A nanobody against an Hpt domain-containing protein

The starting design is a nanobody whose three binding loops, CDR1, CDR2 and CDR3, lie across the helices of an Hpt domain-containing protein from Balneolaceae. All structures, and all verdicts on whether a change helps or harms binding, are computed rather than measured. Residues are numbered sequentially along each chain, not by an antibody scheme.

Target: MLKLDLSYLEDITGGDAEVIQEMLILFIEDIPQQISEIKEAIQGNNLEEMASHAHKLKPTLQYVGLSEAYEIVKNLEQIGKSGEGKENVKELFQKLERNSEEFMPVLKSHASSLD

Starting design: DVQLVESGGGLVQAGGSLRVSCAASGRTSSIFRMGWFRQAPGKEREFVAAIRIVRGTTYYADSVKGRFTISRDSAKNTVYLQMNSLKPEDTAVYYCAAAGYHDFSNNLGEENFAYWGQGTQVTVSS

A model of the two together, with the target as the first chain:
Amino acid sequence: MLKLDLSYLEDITGGDAEVIQEMLILFIEDIPQQISEIKEAIQGNNLEEMASHAHKLKPTLQYVGLSEAYEIVKNLEQIGKSGEGKENVKELFQKLERNSEEFMPVLKSHASSLD
Amino acid sequence: DVQLVESGGGLVQAGGSLRVSCAASGRTSSIFRMGWFRQAPGKEREFVAAIRIVRGTTYYADSVKGRFTISRDSAKNTVYLQMNSLKPEDTAVYYCAAAGYHDFSNNLGEENFAYWGQGTQVTVSS
């Protein structure tokens, strides 16, 4: 079972549950939007745009300790910057999509539990 | 990135009312707080009002409390500043500003707002 690590988020918010919940609600909307932007960039063969959106998504994944998604997104960013490893982009993105199908319910459940 | 566009500025007589709007586009799901600052000629830019996007909590500078109201239209990613009982001292360029969830500090100084509009002029004639 995938687990979140909210220790960083708790540290920077001072443990304020209302702020943590607000940030999680924003992340729940933002993460699928950024994954969609990455998908569109790949479909348009725009590796620079792919790297840009991957770069922007990394901190969000760090805030909630989603290590596997973070590493996938980091790899996508690096491929877009270097141009090396382009043949791996499709597989990496499919892994990101499958990982997000697993972690999105966990994020939503945690946000609800802070009510 | 987030882009902010202000509108609704203009000339109004003292005692009158004006509403300015700020439309956000781009990565709007990253916005934690939106607000307004203003800069009068020869003065430093100062905080006017802010609103937390999810909770709707509002904050006002003392100089505008009771006269100005900040609100939002969540469907349009738009924030409004309703300015009533306007005074010549309210004459300024009004800037929309936004803080992402990386800038969630309760400090409402301009350094904690990462995104800025180009401003809209409000002129209050005596």
């Amino acid at each position: 079972m995938l687990k979140l690590d909210l220790s960083y988020l708790e540290d920077i918010t001072g443990g304020d549950a209302e702020v943590i919940q607000e940030m999680l609600i924003l992340f729940i909307e933002d993460i699928p939007q950024q994954i969609s932007e990455i998908k569109e960039a790949i479909q348009g063969n725009n590796l620079e745009e792919m790297a840009s959106h991957a770069h922007k998504l990394k901190p969000t994944l760090q805030y909630v300790g989603l290590s596997e998604a973070y590493e996938i997104v980091k790899n996508l960013e690096q491929i877009g910057k270097s141009g090396e490893g382009k043949e791996n982009v499709k597989e990496l993105f499919q892994k990101l999509e499958r990982n997000s199908e697993e972690f999105m319910p966990v994020l939503k459940s945690h946000a609800s539990s802070l009510d | 990135d987030v882009q902010l566009v202000e509108s609704g500025g203009g000339l109004v007589q003292a005692g009158g009312s004006l509403r300015v709007s700020c439309a956000a586009s781009g990565r709007t799901s990253s916005i934690f707080r939106m607000g307004w600052f203003r800069q009068a000629p020869g003065k430093e830019r100062e905080f006017v009002a802010a609103i937390r996007i999810v909770r709707g909590t509002t904050y006002y500078a003392d100089s505008v409390k009771g006269r100005f109201t900040i609100s939002r239209d969540s469907a349009k990613n738009t924030v409004y500043l309703q300015m009533n009982s306007l005074k010549p001292e309210d004459t300024a360029v009004y800037y929309c500003a936004a803080a992402g969830y990386h800038d969630f500090s309760n400090n409402l100084g301009e350094e904690n707002f990462a995104y800025w509009g180009q401003g809209t002029q409000v002129t209050v004639s005596s």

In CDR1, Arg27 forms a salt bridge with target Asp30, rests against Gln34 and Lys56, and hydrogen-bonds to Thr60 and the Lys56 backbone. Binder Ser29 lies by target Glu29, Asp30 and Gln33, while binder Phe32 covers target Val19, Glu22 and Leu26. In CDR2, Arg52 and Arg55 pair with target Glu22 and Glu18, and binder Val54 touches target Glu22, Ile25 and Leu26. CDR3 sets Tyr101 and Phe104 on a largely hydrophobic surface, with His102 against target Tyr63. The framework adds a salt bridge from Asp1 to target Lys56. This design is the current lead until a variant betters it.

The first step changes binder arginine 27 to isoleucine and tyrosine 101 to arginine. With these substitutions, binding would probably be severely compromised. The variant has no reliable placement on the target, so any explanation is inferred from the old contacts. Isoleucine cannot pair with target Asp30, and arginine brings a charge to where the tyrosine lay against target Met23, Leu26, Phe27 and Tyr63.

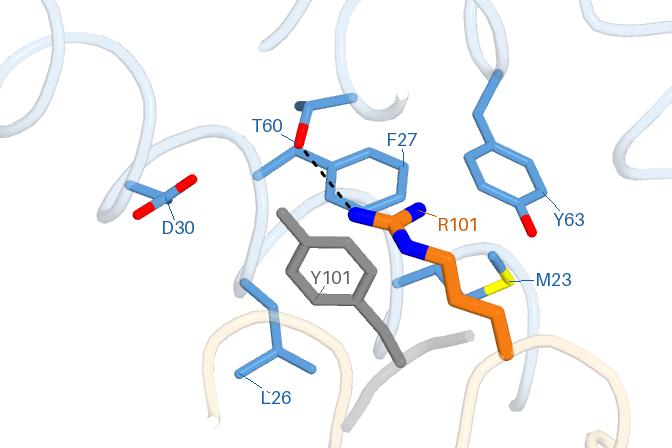
Tyrosine 101 to arginine, with the old side chain in gray, the new one in orange, and target residues including Met23, Leu26, Phe27 and Tyr63 in blue. Here and below, any dashes link polar atoms that lie close in one sampled model; the text follows the consensus of the predictions, so the two can differ.

Under evaluation next are arginine 52 to tyrosine and tyrosine 101 to methionine, and the result is predicted to bind far more loosely than the current lead. No dependable pose emerges. Tyrosine lacks the charge that pairs with target Glu22, while methionine, though hydrophobic, has neither a ring nor a hydroxyl for target Thr60.

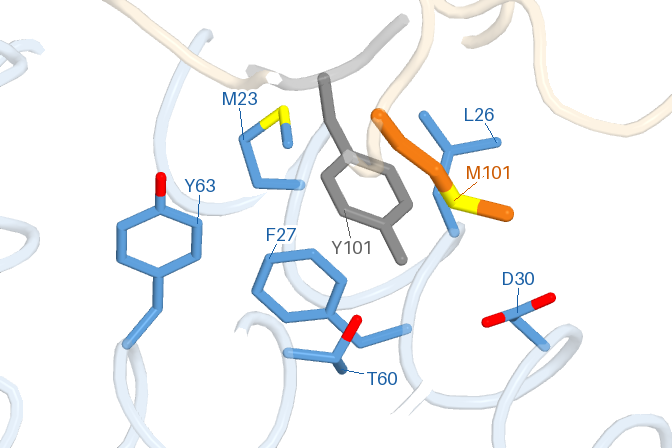
Tyrosine 101 to methionine, among target Met23, Leu26, Phe27 and Thr60.

Changing arginine 27 to serine and serine 29 to glycine is likely a major setback. The binding position becomes uncertain, perhaps because both substitutions withdraw partners from target Asp30. Serine is short and uncharged, and glycine has no side chain to offer a hydrogen bond.

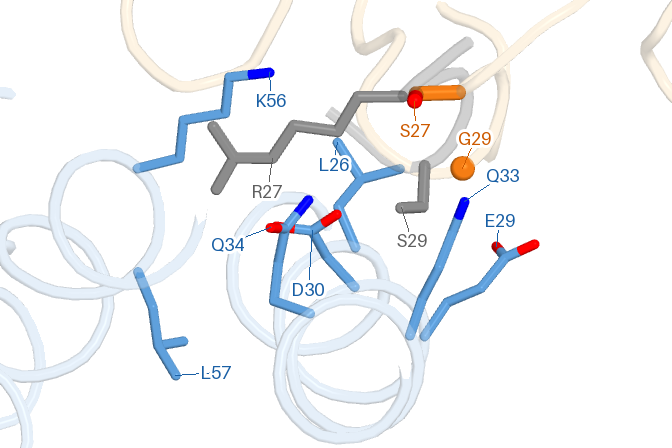
Arginine 27 to serine and serine 29 to glycine, near target Asp30, Gln33, Gln34 and Lys56.

The pair serine 29 to phenylalanine and tyrosine 101 to phenylalanine is classed by prediction as strongly affinity-reducing. Its contacts cannot be assigned with confidence. Position 101 loses only a hydroxyl, the likely partner of target Thr60, but position 29 gains a bulky ring in a polar site, so either could be responsible.

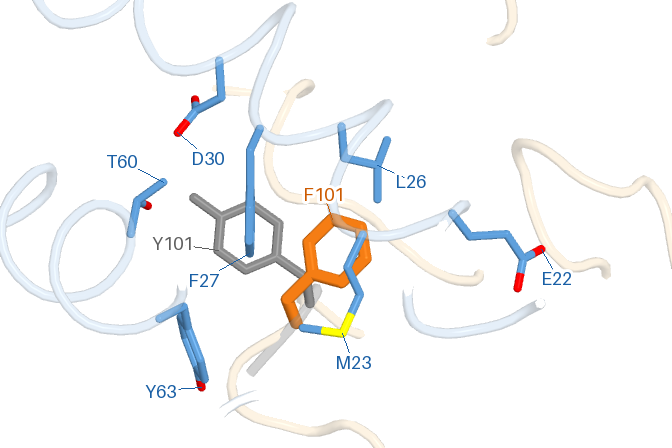
Tyrosine 101 to phenylalanine, laid onto the earlier pose beside target Leu26, Phe27, Thr60 and Tyr63.

In the variant with phenylalanine 32 to leucine and tyrosine 101 to glutamine, the binder's modelled hold is much weaker. Two aromatic rings that touch target Leu26 disappear together, and the lost hydrophobic cover may be why no clear pose remains.

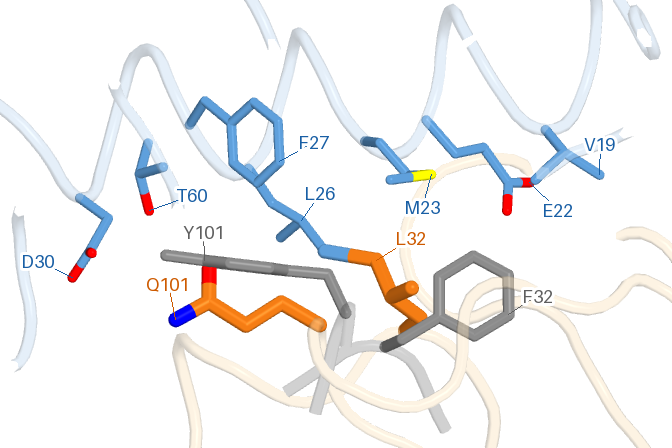
Tyrosine 101 to glutamine and phenylalanine 32 to leucine, with target Val19, Met23, Leu26 and Phe27.

If serine 29 were changed to leucine and arginine 55 to glycine, binding would probably suffer greatly. The complex is poorly defined. Leucine's side chain cannot hydrogen-bond to target Asp30 or Gln33, and glycine forfeits the salt bridge to target Glu18, so two loops plausibly lose polar contacts at once.

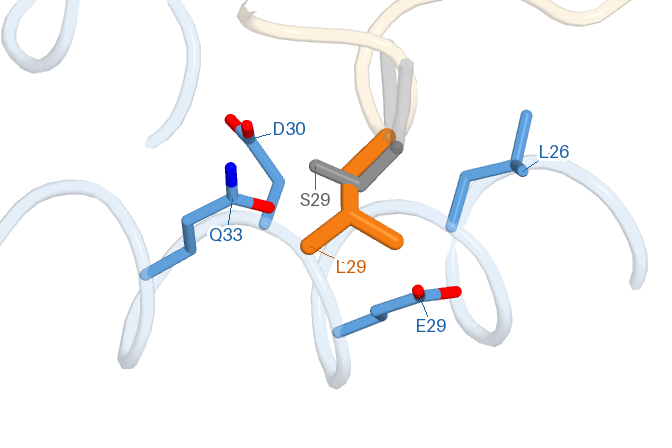
Serine 29 to leucine, overlaid on the earlier pose near target Glu29, Asp30 and Gln33.

The next step tests serine 29 to aspartate with phenylalanine 32 to tyrosine, giving what is expected to be a far looser binder. No trustworthy arrangement is found. Aspartate may be repelled by target Glu29 and Asp30, and the tyrosine hydroxyl may be costly to bury near target Val19 and Leu26.

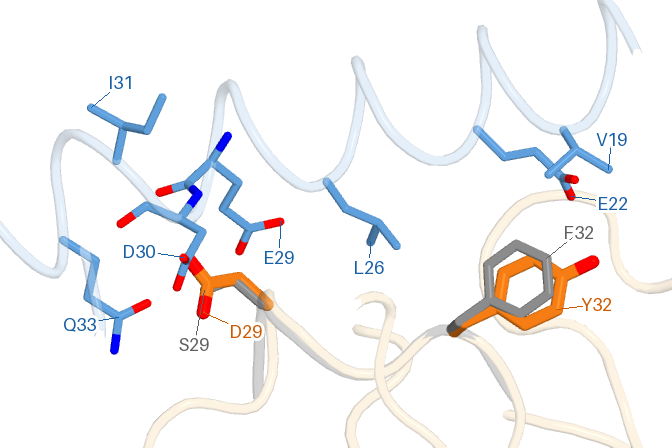
Serine 29 to aspartate and phenylalanine 32 to tyrosine, laid onto the earlier pose with target Val19, Leu26, Glu29 and Asp30.

Arginine 52 to histidine with arginine 55 to asparagine is likely a large loss. The variant cannot be placed securely. Histidine is mostly uncharged at neutral pH and asparagine is neutral, which suggests that target Glu18 and Glu22 are left without their positive partners.

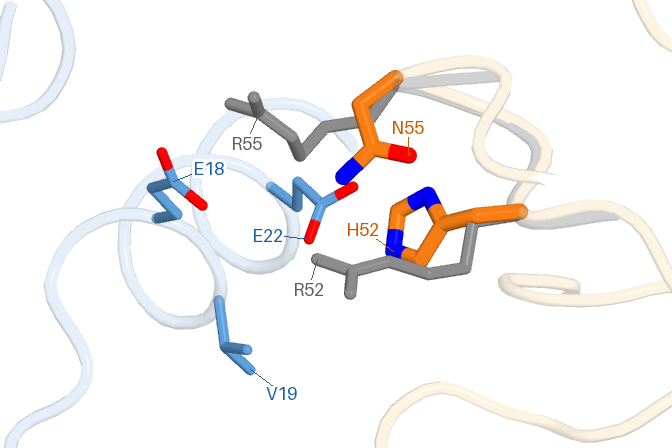
Arginine 55 to asparagine and arginine 52 to histidine, overlaid on the earlier pose beside target Glu18, Val19 and Glu22.

For serine 29 to methionine with tyrosine 101 to glutamine, the computed verdict is reduced affinity, though less drastically so than in the preceding steps. Here the new contacts can be read. Binder Met29 lies against target Glu29, Asp30 and Gln33 but makes none of the serine's hydrogen bonds. Binder Gln101 still touches target Phe27 and bonds to Thr60, yet loses Met23, Leu26 and Tyr63. An added salt bridge from binder Arg52 to target Glu18 apparently does not compensate.

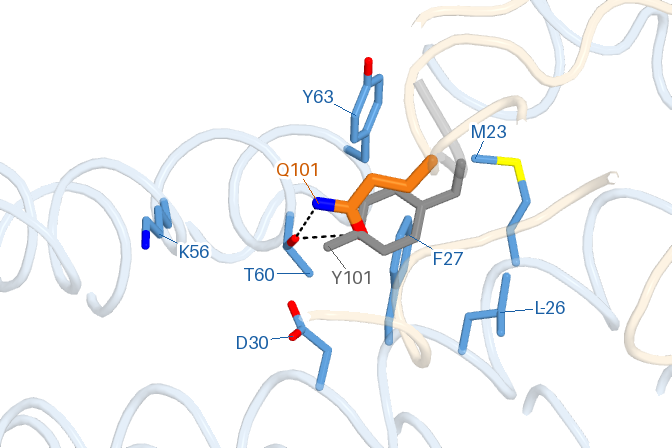
Tyrosine 101 to glutamine, with target Met23, Leu26, Phe27, Thr60 and Tyr63.

With serine 29 to phenylalanine and asparagine 106 to glycine, the predicted grip on the target is far weaker. The pose is again uncertain. Binder Asn106 has no lasting target contact in the current lead, which casts suspicion on the ring at position 29, although glycine could also make CDR3 too flexible.

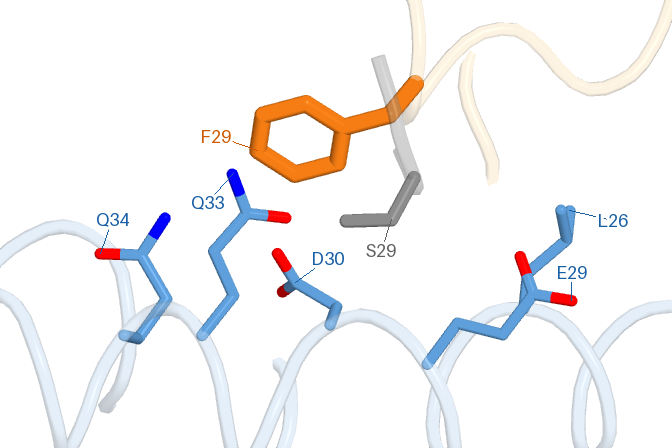
Serine 29 to phenylalanine, near target Glu29, Asp30, Gln33 and Gln34.

Were arginine 27 and histidine 102 both changed to leucine, binding would probably be badly impaired. No convincing complex results. Leucine's hydrocarbon side chain can reproduce neither the arginine's salt bridge to target Asp30 nor the histidine's hydrogen bond to target Tyr63, and either loss may matter.

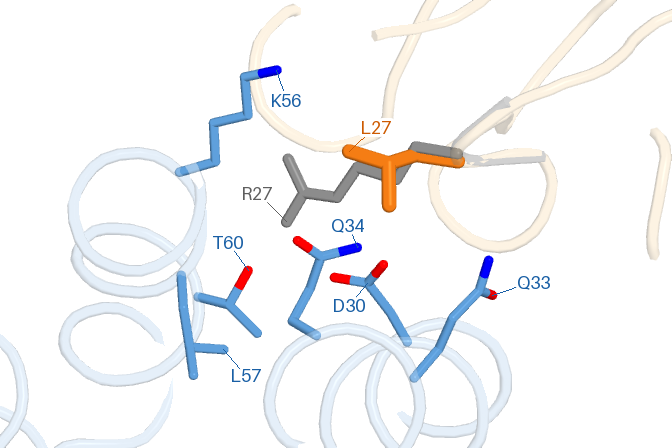
Arginine 27 to leucine, laid onto the earlier pose among target Asp30, Gln34, Lys56 and Thr60.

Next come arginine 27 to isoleucine and serine 29 to threonine, and the resulting binder is computed to be much looser than the current lead. Its placement is unresolved. Threonine preserves a hydroxyl, so the missing arginine is the more obvious suspect, but the added methyl group could also crowd the site by target Asp30.

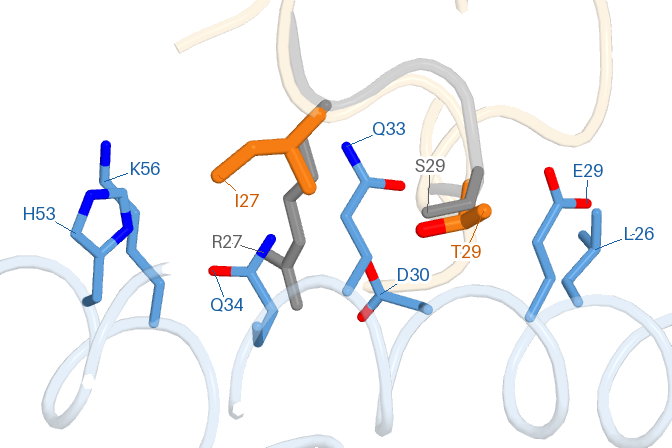
Serine 29 to threonine and arginine 27 to isoleucine, overlaid on the earlier pose with target Glu29, Asp30, Gln33 and Lys56.

Arginine 55 to tyrosine with tyrosine 101 to aspartate is likely a severe setback. There is no firm pose to inspect, but the pair removes a positive charge by target Glu18 and puts a negative one by target Leu26 and Phe27. Both seem ill suited to a surface that is acidic and hydrophobic. The starting design remains the current lead.

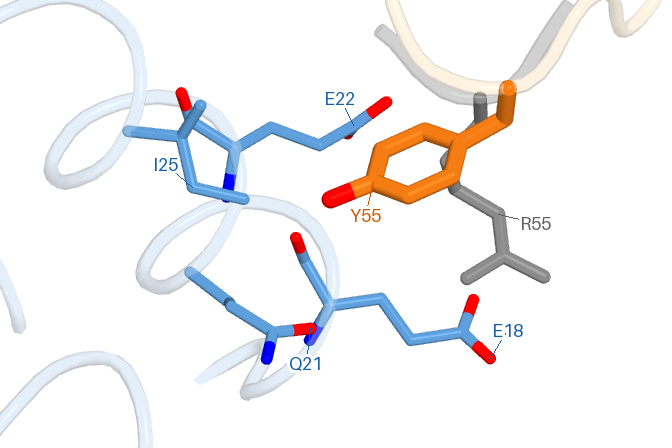
Arginine 55 to tyrosine, laid onto the earlier pose beside target Glu18, Gln21, Glu22 and Ile25.

The combination of arginine 55 to lysine and histidine 102 to tyrosine is classed by prediction as affinity-enhancing, and it becomes the current lead. Binder Lys55 stays against target Glu18 and Glu22 and gains a hydrogen bond to Gln21, while the arginine's salt bridge and backbone hydrogen bond are lost. Binder Arg52 now bridges both glutamates. Binder Tyr102 rests on target Pro59 and bonds to target Tyr63 through its own backbone. Nearby, binder Phe32 trades target Glu22 for Met23, and binder Tyr101 trades target Met23 for Asp30. Keeping the positive charge while the contacts readjust may explain the gain, but neither substitution can be credited alone.

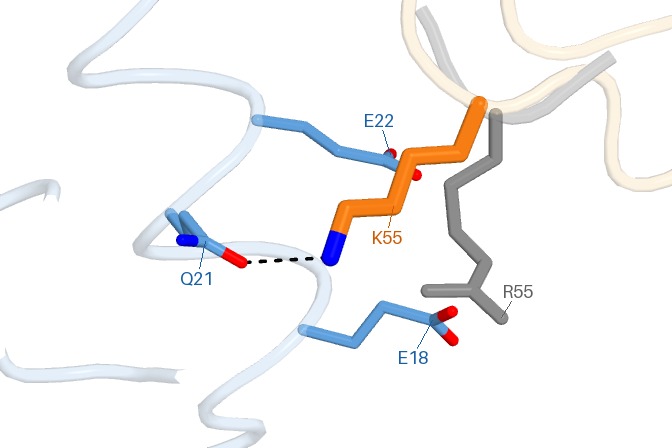
Arginine 55 to lysine, with target Glu18, Gln21 and Glu22.

When arginine 52 goes to methionine and lysine 55 to leucine in this new lead, the modelled hold is far weaker. The binder no longer has a well-defined position, plausibly because two hydrophobic side chains replace the positive pair facing target Glu18 and Glu22. Neither substitution is kept.

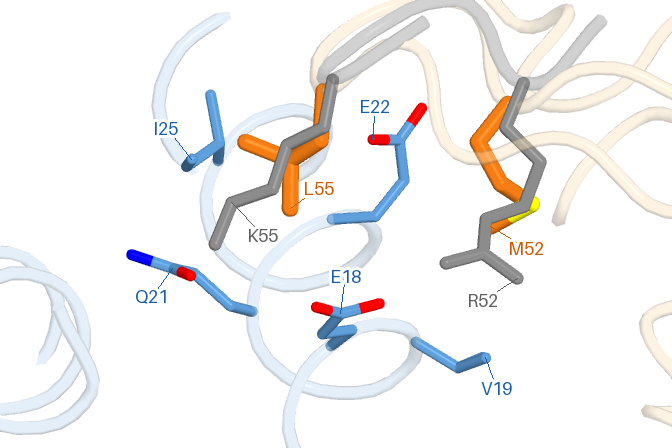
Lysine 55 to leucine and arginine 52 to methionine, near target Glu18, Gln21 and Glu22.

If serine 29 became tyrosine and phenylalanine 32 became lysine, binding would probably fall sharply. The new contacts are too uncertain to read. Tyrosine may be too large for the serine's site, and lysine brings a charge to target Val19, Met23 and Leu26. The current lead stands.

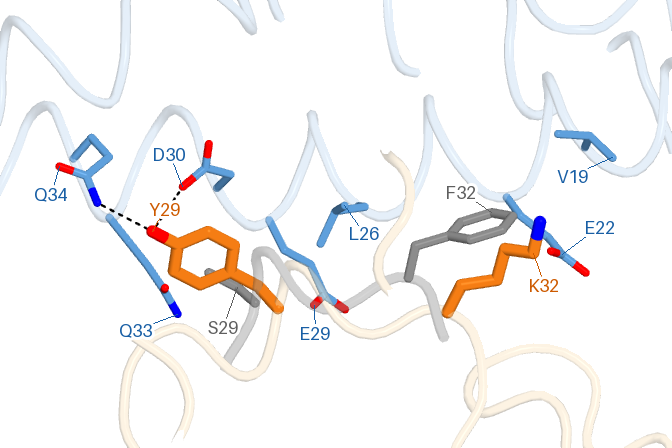
Serine 29 to tyrosine and phenylalanine 32 to lysine, with target Val19, Leu26, Glu29 and Asp30.

The following step evaluates tyrosine 102 back to histidine with phenylalanine 104 to tyrosine, and the result is predicted to bind more tightly than the current lead. Both substitutions are carried forward. Binder His102 keeps the contact with target Pro59 but not the backbone bond to Tyr63. Binder Tyr104 remains on target Thr13, Val19 and Met23 and leaves Ile12. These contacts do not explain the gain, though the outcome shows that tyrosine at position 102 is not essential.

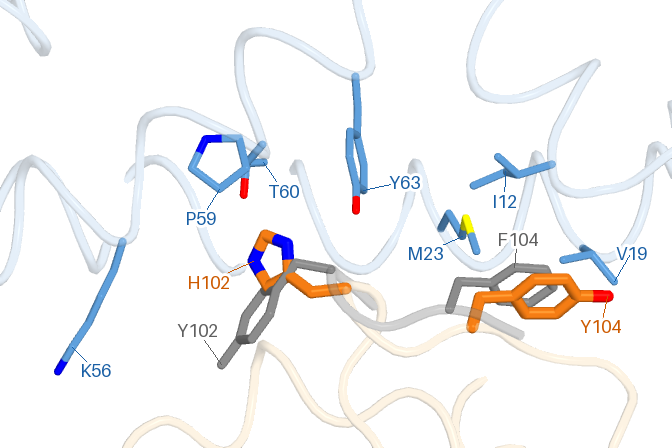
Phenylalanine 104 to tyrosine and tyrosine 102 to histidine, with target Ile12, Val19, Met23, Pro59 and Tyr63.

Glycine 26 to glutamine with threonine 57 to proline is likely a heavy setback, and the pair is discarded. Binder position 26 makes no consistent target contact before or after, and position 57 merely grazes the target, first at Glu18 and then at Glu22. Although binder Phe32 regains target Glu22, binder Arg27 loses its links to target Asp30, Gln34 and the Lys56 backbone. Replacing the flexible glycine next door may displace that arginine, though proline could also strain CDR2.

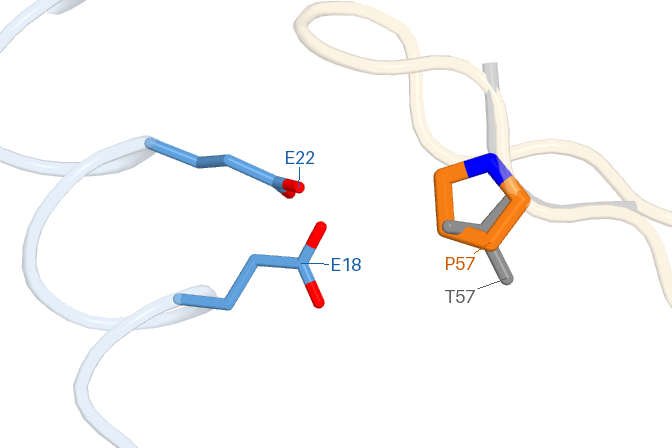
Threonine 57 to proline, beside target Glu18 and Glu22.

The best design overall differs from the start by arginine 55 to lysine and phenylalanine 104 to tyrosine. It is predicted to bind far better than the starting design, with moderate confidence in the modelled interface.

Final design: DVQLVESGGGLVQAGGSLRVSCAASGRTSSIFRMGWFRQAPGKEREFVAAIRIVKGTTYYADSVKGRFTISRDSAKNTVYLQMNSLKPEDTAVYYCAAAGYHDYSNNLGEENFAYWGQGTQVTVSS

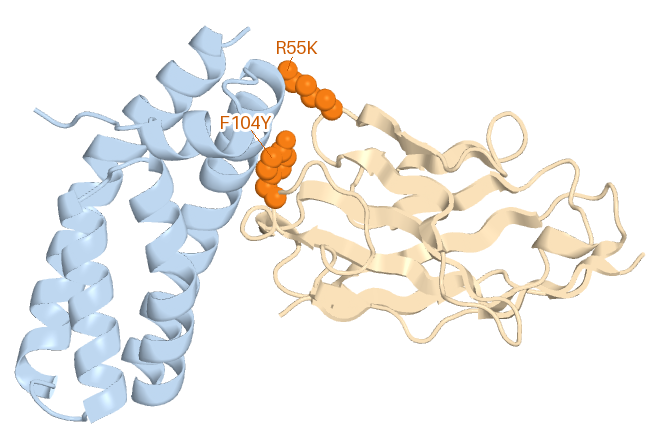
The whole final complex, with the target in pale blue, the binder in pale orange, and the side chains that differ from the start as orange spheres.

The predictions favor a binder that meets this target's acidic residues with positive charge and its hydrophobic surface with aromatic rings. Because the substitutions come in pairs, each positional preference is an inference. On the polar side, the favored residues are arginine at binder position 27 for target Asp30, a small hydrogen-bonding serine at 29 for target Asp30 and Gln33, arginine at 52 for target Glu18 and Glu22, and a positive side chain at 55, where lysine reaches target Gln21.

Over target Val19, Met23, Leu26 and Phe27, the predictions favor phenylalanine at binder position 32 and tyrosines at 101 and 104, with Tyr101 also bonding to target Asp30 and Thr60. Position 102 accepts histidine or tyrosine against target Pro59. Binder Asp1 and Val54 keep their contacts but are untested. The changes to avoid are those that strip charge from binder positions 27, 52 and 55, add bulk or negative charge at 29, remove the rings at 32 and 101, or risk reshaping the loops that hold these side chains in place.